# Fitting antibody loops to the lysines and leucines of Maeo_1037

A surface that mixes charged and oily side chains poses a chemical problem: a binder must cover the hydrocarbon while leaving each charge either water or a polar partner. The site studied here, on the UPF0179 protein Maeo_1037 from Methanococcus aeolicus, set leucines directly beside lysines and glutamates.

Target sequence: MDKRITLIGSKIAKTGNEFIYCGVLEECSECRFKKICHDGLIVGKRYRIVSVRSAKHPCIAYGDGVKVIEVEPSNNFTILIESKKALEGLTLSHSDIQCNNILCKYYNLCHSEGMPEKYKIMELHEKIKCPKGNSLIKATVSTIN

Starting antibody Fv: VH: QVQLQESGPGLVKPSQTLSLTCTVSGYSFSSGYPWHWIRQHPGKGLEWIGSIFYEGDTYYNPSLKSLVTISADTSKNQFSLKLSSVTAADTAVYYCARDWEGDHAYYMDVWGQGTTVTVSS VL: DIQMTQSPSSVSASVGDRVTITCKASQGIRTALAWYQQKPGKAPEPLIYYASTLQSGVPSRFSGSGSGTDFTLTISSLQPEDFATYYCQQARSWPPTFGQGTKLEIK

The two are predicted to dock like this:
């Protein structure tokens, strides 16, 4: 029940869309909406839009303006996990995939920032073709308190 | 040639701790495969007890979670099962097994011979 | 837990017969299903994984099919060494679970 009011660019303000809160921009330091936009949001956390209000407001960061939205924390992440650990419903302790190829198109799925110590596998998706030959499967996971 | 061999007492009294060891030969426990304990009750089917990765991560059947501990001794190429507070319902043949070498987990490709454990006063 | 239900519980058949054993999952498991054969006094041995892929060294008279919730194991022409108990096992959802077994007996 951690719903919050904020504003986001009009083009992406759709129910069901998700975004990562990246913090206060330098341009927002003098904005009259600064508190409403940013209060109660945690940098690096993912949020899901649950409602959108139709009124637009001007914003320096968004050329088409912003809309008021209601958001809630999204506890679900998409990551890559080792196929040997991949059962739906299993709770895993977080461990990094041993790979330092920062140019890999899957890098952010192997090295997700803000990953909790433990997570539960909610849904297994497709296996991916890892350039290093690791046996990896894409999964939706949920944080555990 | 990979071989697995279970060892431990064949008779355990109720309320005591059942303790078994699986010795792995012809293959290194540290190769990162999940390693499993499975049991088979008299006249019944198979039940997965739990698994351990060589690095120490363990996963247990929810029905046994508070009663089961799986551990490894990599220097001896062994992994062990402890099941606490046993009852007659824990009488079974106990198998250790190696996970399949393919991409998918929890298919058992190499099994030990099995060891019978009877829980009786 | 995903319950795996096998049918029939036992089958009497003669050498040369065609036998079909079924396995039903209580939820969709895609193709994450294995079959094992267990002879009396011995450990189970793998036959099939991914619902239809034969383990190396398994005779071609064994075949598996199915996806989702309904799976079959077929032995096209029984041999004397095929009389055993057969188990299915799902590997989609934690914890992994086995069917109750189908005993194949000589008629």
């Amino acid at each position: 029940m951690d719903k919050r009011i904020t504003l986001i660019g009009s083009k992406i303000a759709k129910t069901g869309n998700e975004f990562i809160y990246c913090g206060v921009l330098e341009e927002c330091s003098e904005c009259r909406f600064k508190k409403i936009c940013h209060d109660g949001l945690i940098v690096g956390k993912r949020y899901r839009i649950v409602s959108v209000r139709s009124a637009k407001h001007p914003c320096i960061a968004y050329g088409d303006g912003v809309k008021v939205i209601e958001v809630e924390p999204s506890n679900n992440f998409t990551i890559l996990i080792e196929s040997k650990k991949a059962l739906e419903g299993l709770t895993l302790s977080h461990s990094d995939i041993q790979c330092n190829n920062i140019l890999c198109k899957y890098y952010n799925l192997c090295h997700s920032e803000g990953m909790p110590e433990k997570y539960k596998i909610m849904e297994l998706h497709e296996k991916i073709k890892c350039p290093k030959g690791n046996s990896l499967i894409k999964a939706t996971v949920s944080t555990i308190n | 040639q990979v071989q697995l061999q279970e060892s431990g007492p064949g008779l355990v009294k109720p309320s005591q701790t059942l303790s078994l060891t699986c010795t792995v030969s012809g293959y290194s426990f540290s190769s990162g495969y999940p390693w499993h304990w499975i049991r088979q009750h008299p006249g019944k089917g198979l039940e997965w007890i739990g698994s351990i990765f060589y690095e120490g991560d363990t996963y247990y059947n929810p029905s046994l979670k508070s009663l089961v501990t799986i551990s490894a001794d990599t220097s001896k190429n062994q992994f062990s099962l402890k099941l606490s507070s046993v009852t007659a319902a824990d009488t079974a043949v106990y198998y250790c097994a190696r996970d399949w070498e393919g991409d998918h987990a929890y298919y058992m490709d190499v099994w030990g011979q099995g060891t019978t454990v009877t829980v009786s006063s | 837990d995903i319950q795996m239900t096998q049918s029939p519980s036992s089958v009497s058949a003669s050498v040369g017969d065609r036998v079909t054993i079924t396995c039903k999952a209580s939820q969709g498991i895609r193709t994450a299903l294995a079959w094992y054969q267990q002879k009396p006094g011995k450990a189970p041995e793998p036959l099939i994984y991914y619902a239809s892929t034969l383990q190396s060294g398994v005779p071609s008279r064994f075949s598996g099919s199915g996806s989702g919730t309904d799976f079959t194991l077929t032995i096209s022409s029984l041999q004397p060494e095929d009389f055993a108990t057969y188990y299915c096992q799902q590997a989609r959802s934690w914890p992994p679970t086995f069917g109750q077994g189908t005993k194949l007996e000589i008629k």

All structures were predicted, and each mutation's effect was computed from them rather than measured. HC and LC mark the binder's heavy and light chains, each numbered sequentially rather than by an antibody convention.

In the starting design, the first lead, the HC loops gathered around target Lys84 and Lys85, while the third LC loop lay along target Leu87 to Leu90.

## The LC edge and the third HC loop

Round 1 tried LC W94Y, which was computed to be about neutral, so the current lead stayed. Like tryptophan, tyrosine rested against target Leu87, Gly89 and Leu90 and shared a backbone hydrogen bond with Glu88. LC Pro96 gained contact with target Leu87, while LC Arg30 lost its hydrogen bond to the target Leu124 backbone. A single ring apparently covered this patch adequately.

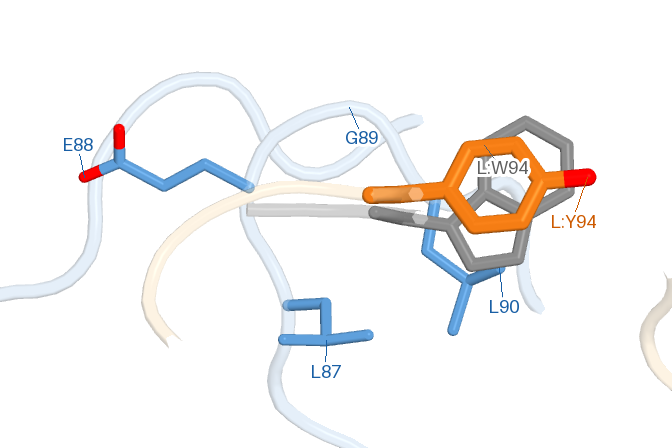
LC W94Y beside target Leu87 to Leu90, with the old side chain gray, the new one orange and target residues blue. In every panel, a dashed line is a polar contact in that particular model; the text goes by what most predictions agree on, which may be fewer bonds.

HC G102Y, in round 2, was expected to give a weaker binder and was dropped. The glycine backbone had hydrogen-bonded to target Lys84, but the variant could not be placed reliably, leaving its contacts unknown. Glycine permits backbone shapes that other residues resist, and the loop may have needed one.

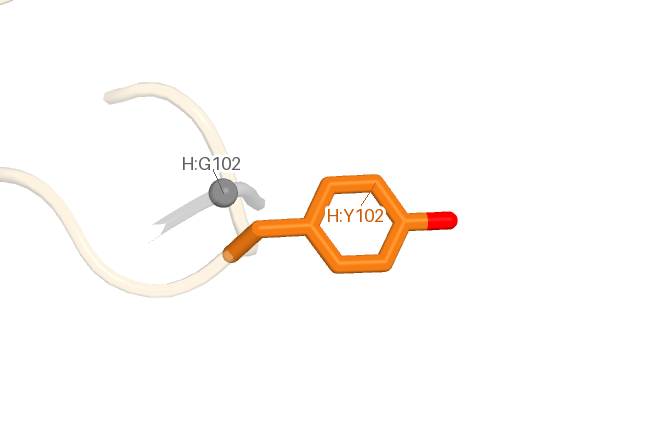
HC G102Y, with no target residue near enough to be drawn.

## The first HC loop and the lysine pair

In round 3, HC P34Q was computed to be probably unfavorable and was not kept. Proline had leaned on target Lys84, which glutamine only grazed. HC Tyr33 gained contacts with target Glu82 and Lys85, but HC Asp57 lost its salt bridge to that lysine. A flexible amide may have offered too little packing surface here.

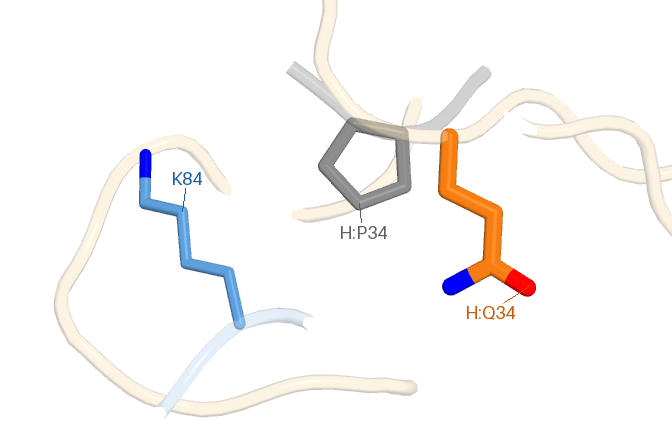
HC P34Q beside target Lys84.

In round 4, HC P34Y was computed to be highly favorable and entered the current lead. In place of proline's contact with target Lys84, tyrosine packed against Lys85 and Leu90 and hydrogen-bonded to the Lys85 backbone. HC Tyr33 again engaged target Glu82 and Lys85, and the HC Asp57 salt bridge again disappeared.

Because glutamine had caused similar shifts, the new tyrosine's own contacts were the likelier source of the gain. Lysine carries its charge on a hydrocarbon stalk, so a ring can cover both that stalk and a leucine while its hydroxyl finds a polar partner.

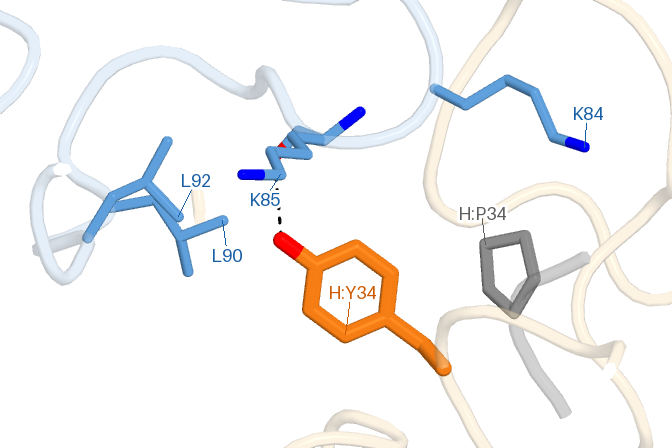
HC P34Y among target Lys84, Lys85, Leu90 and Leu92.

## The third LC loop and the leucine patch

The round 5 variant, LC S93W, was expected to be a weaker binder than the current lead and was set aside. Serine had skimmed target Leu87 and Glu88, whereas tryptophan pressed against Glu88. LC Arg30 gained salt bridges, but HC Tyr34 left target Leu90, and LC Arg92 lost its hydrogen bond to the target Leu124 backbone. The added bulk may have disturbed the fit of both chains.

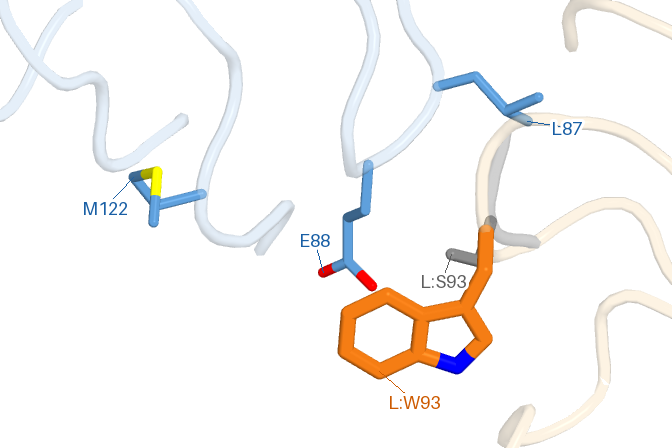
LC S93W with target Leu87, Glu88 and Met122.

Round 6 introduced LC W94N, which was computed to be unfavorable and was discarded. Asparagine kept tryptophan's contacts with target Leu87 and Leu90, preserved the backbone bond to Glu88 and also touched Gly89. The contacts therefore did not explain the result, although a small polar amide would plausibly shield leucines less well than a ring.

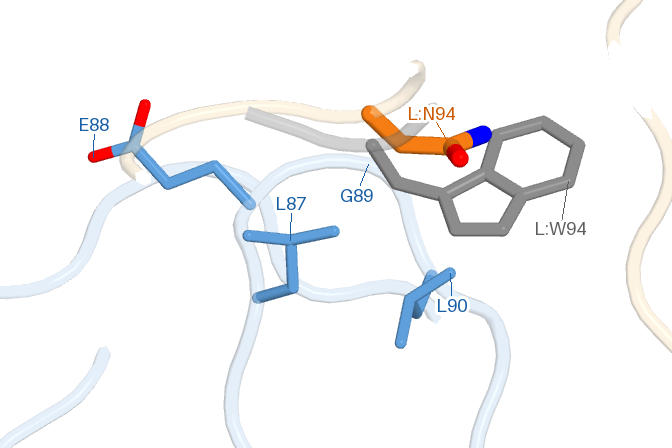
LC W94N alongside target Leu87 to Leu90.

With LC W94F, round 7 produced what was expected to be a slightly stronger binder, and it became the current lead. Phenylalanine likewise kept tryptophan's contacts and added target Gly89. Since asparagine had touched the same residues, the difference probably lay in chemistry, with a compact, nonpolar ring suiting the leucines.

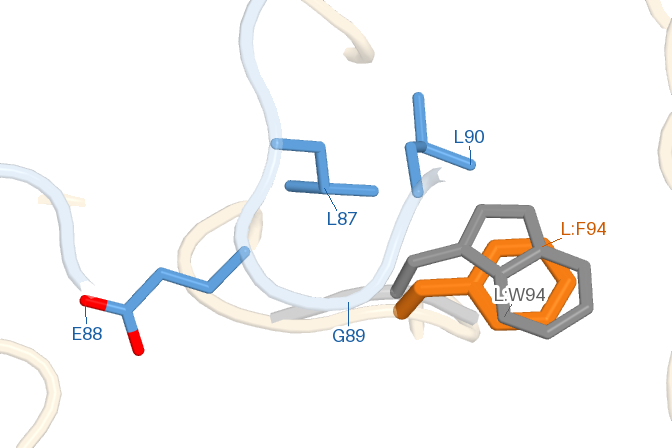
LC W94F alongside target Leu87 to Leu90.

## Around the target helix and its neighboring strands

Round 8 combined HC D57E with HC A105S; the pair was computed to be strongly unfavorable and was rejected. HC position 57 traded a hydrogen bond to target Ser93 for a salt bridge with target Lys118. Where alanine had lightly brushed target Ser83 to Ala86, serine packed against Lys84 and hydrogen-bonded to the Ala86 backbone. Meanwhile, HC Tyr33 lost its packing on target Lys85, and HC Tyr34 its packing on target Leu90. The new polar contacts may not have repaid those losses, but neither mutation could be blamed alone.

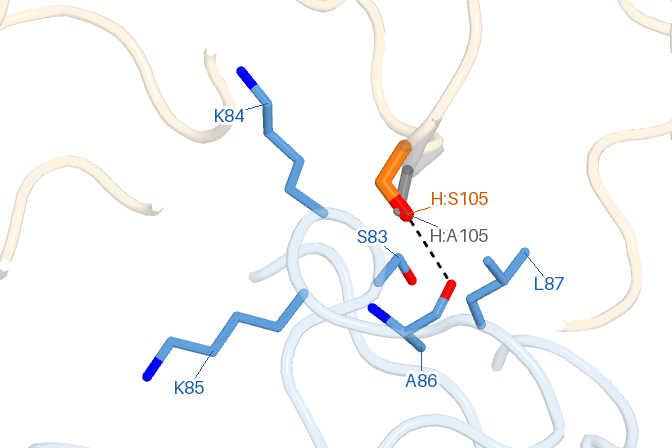
HC A105S facing target Ser83 to Leu87.

HC Y59M and HC A105Y, paired in round 9, were expected to make a far weaker binder, so the current lead stood. HC Tyr59 had covered target Leu90 and hydrogen-bonded to the target Thr91 backbone. No dependable arrangement emerged for the variant. Removing that ring and hydroxyl, crowding the helix from HC position 105, or both could have been responsible.

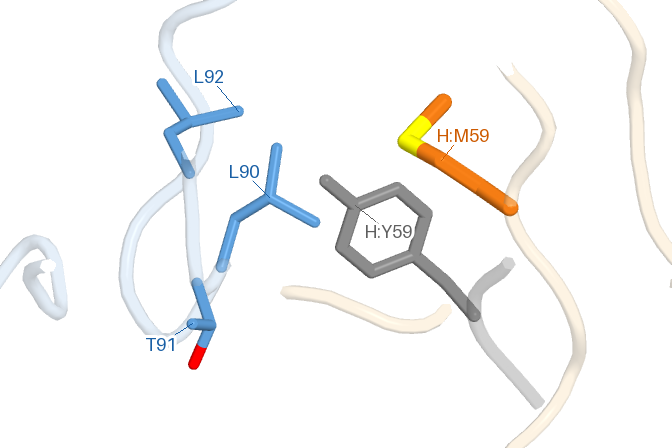
HC Y59M near target Leu90, Thr91 and Leu92.

Round 10 joined HC Y33V to LC R92M, a combination computed to be very unfavorable and not carried forward. Valine still touched target Lys84 but gave up tyrosine's hydrogen bond to Glu82 and its packing on Glu82 and Lys85. Methionine retained the backbone bond to target Glu88 but lost arginine's salt bridge there and its hydrogen bond to the Leu124 backbone. Two target glutamates thus lost partners at once, a plausible cost that could not be divided between the mutations.

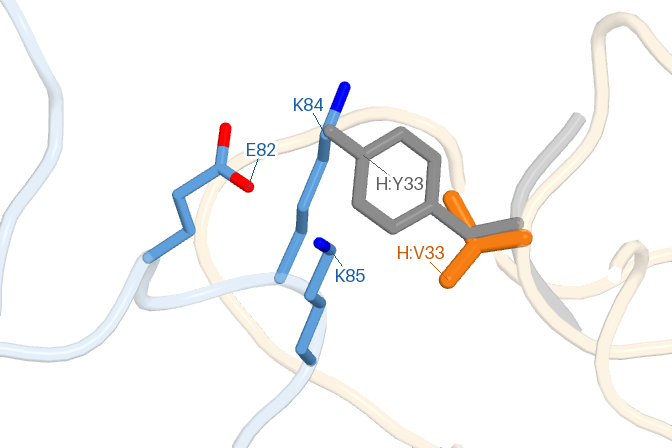
HC Y33V with target Glu82, Lys84 and Lys85.

In round 11, HC A105P with LC A32W was computed to be slightly favorable, and both joined the current lead. Proline turned alanine's glancing contacts into packing along target Lys84 to Leu87. Tryptophan reached target Leu124 from a position that had lacked a stable contact, and LC Ser93 gained a hydrogen bond to target Glu88. Both mutations added nonpolar surface, so either might have supplied the benefit.

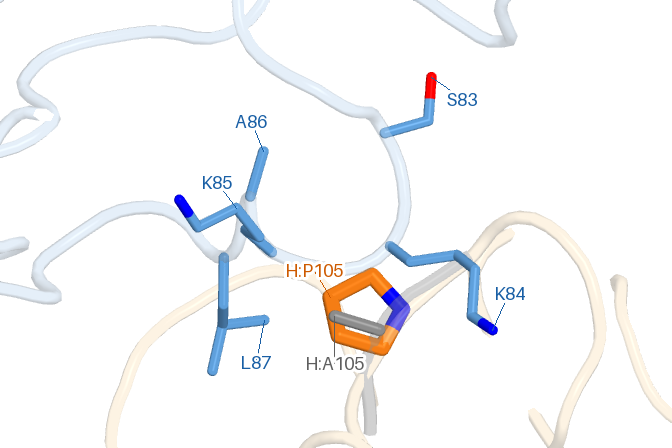
HC A105P facing target Ser83 to Leu87.

The round 12 design, carrying HC D57Y and HC P105D, was expected to be a much weaker binder and was dropped. The replaced residues had provided a hydrogen bond to target Ser93 and packing along target Lys84 to Leu87, but the new geometry was too uncertain to interpret. Burying a carboxylate can be costly even near lysines, although the tyrosine could equally have been the cause.

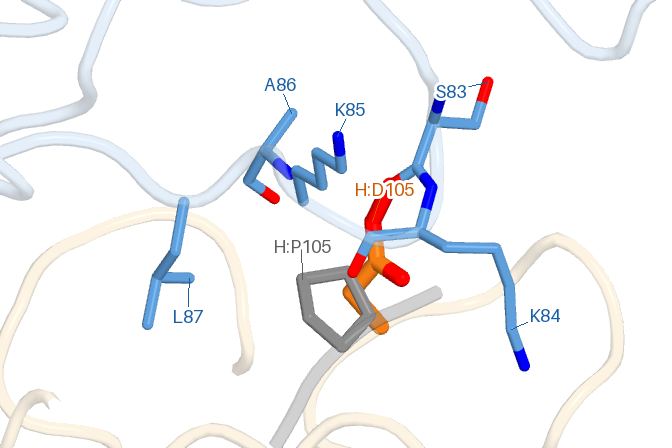
HC P105D facing target Ser83 to Leu87.

Round 13 tested HC P105M alone, and it was computed to be strongly unfavorable, leaving the current lead unchanged. Proline's close packing gave way to a complex with no trustworthy placement. Since methionine is also nonpolar, hydrophobicity seemed insufficient here, and compactness or backbone shape probably mattered.

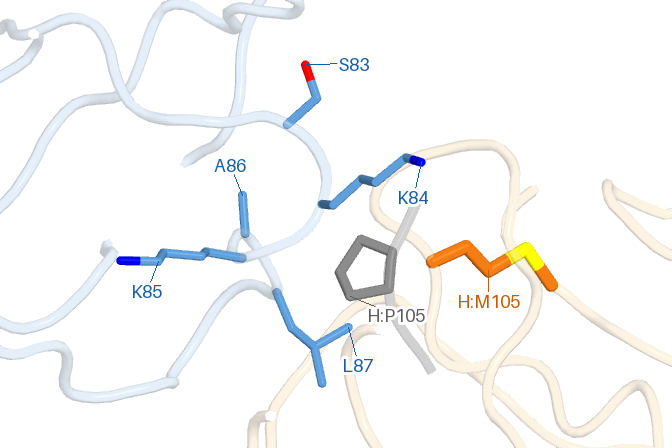
HC P105M facing target Ser83 to Leu87.

From HC Y34S, in round 14, a weaker binder was expected, and tyrosine was retained. Serine made no lasting target contact, forfeiting the packing on Lys85 and Leu90 and the bond to the Lys85 backbone. The second HC loop also changed partners: HC Asp57 and HC Tyr59 lost hydrogen bonds, while HC Glu55 paired with target Lys85 but approached the like-charged target Glu82. A hydroxyl apparently achieved little without the ring's reach and surface.

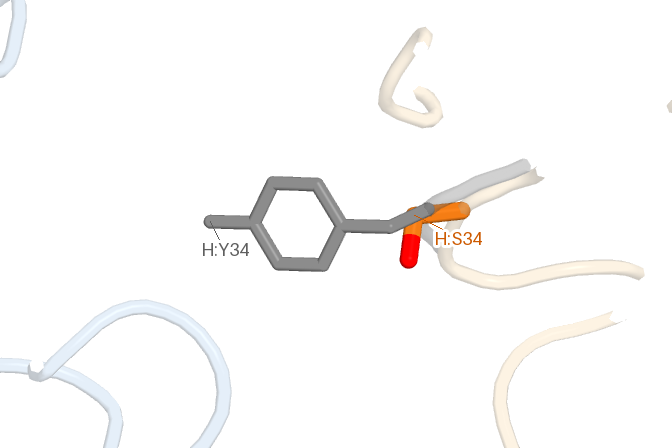
HC Y34S, with the old binder overlaid on the new pose and no target residue near enough to be drawn.

## The whole interface

The best design overall came from round 11 and carried HC P34Y, HC A105P, LC A32W and LC W94F. It was expected to be a far stronger binder than the start, with moderate confidence in its predicted interface.

Final sequence: VH: QVQLQESGPGLVKPSQTLSLTCTVSGYSFSSGYYWHWIRQHPGKGLEWIGSIFYEGDTYYNPSLKSLVTISADTSKNQFSLKLSSVTAADTAVYYCARDWEGDHPYYMDVWGQGTTVTVSS VL: DIQMTQSPSSVSASVGDRVTITCKASQGIRTWLAWYQQKPGKAPEPLIYYASTLQSGVPSRFSGSGSGTDFTLTISSLQPEDFATYYCQQARSFPPTFGQGTKLEIK

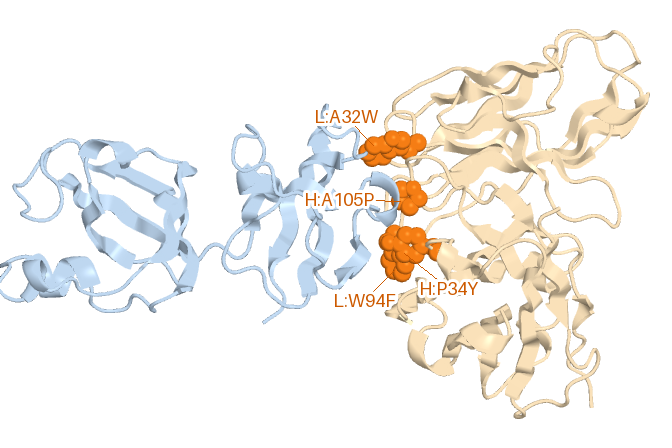
The final complex, with the target pale blue, the binder pale orange and side chains that differ from the start as orange spheres.

The predictions favored aromatic cover for this target's leucines and lysine stalks. The clearest preference was tyrosine at HC 34, spanning target Lys85 and Leu90. LC 94 did best with a ring, narrowly phenylalanine, and HC 102 with glycine rather than tyrosine. Compact proline at HC 105 and tryptophan at LC 32 were modestly favored together. Paired mutations also supported, less directly, keeping HC Tyr33, HC Asp57, HC Tyr59 and LC Arg92 as partners for the target's polar groups.

The predictions argued against serine and probably glutamine at HC 34, asparagine at LC 94, and bulky side chains at HC 102, HC 105 or LC 93. They also disfavored variants that gained salt bridges while loosening the aromatic packing on target Lys85 or Leu90.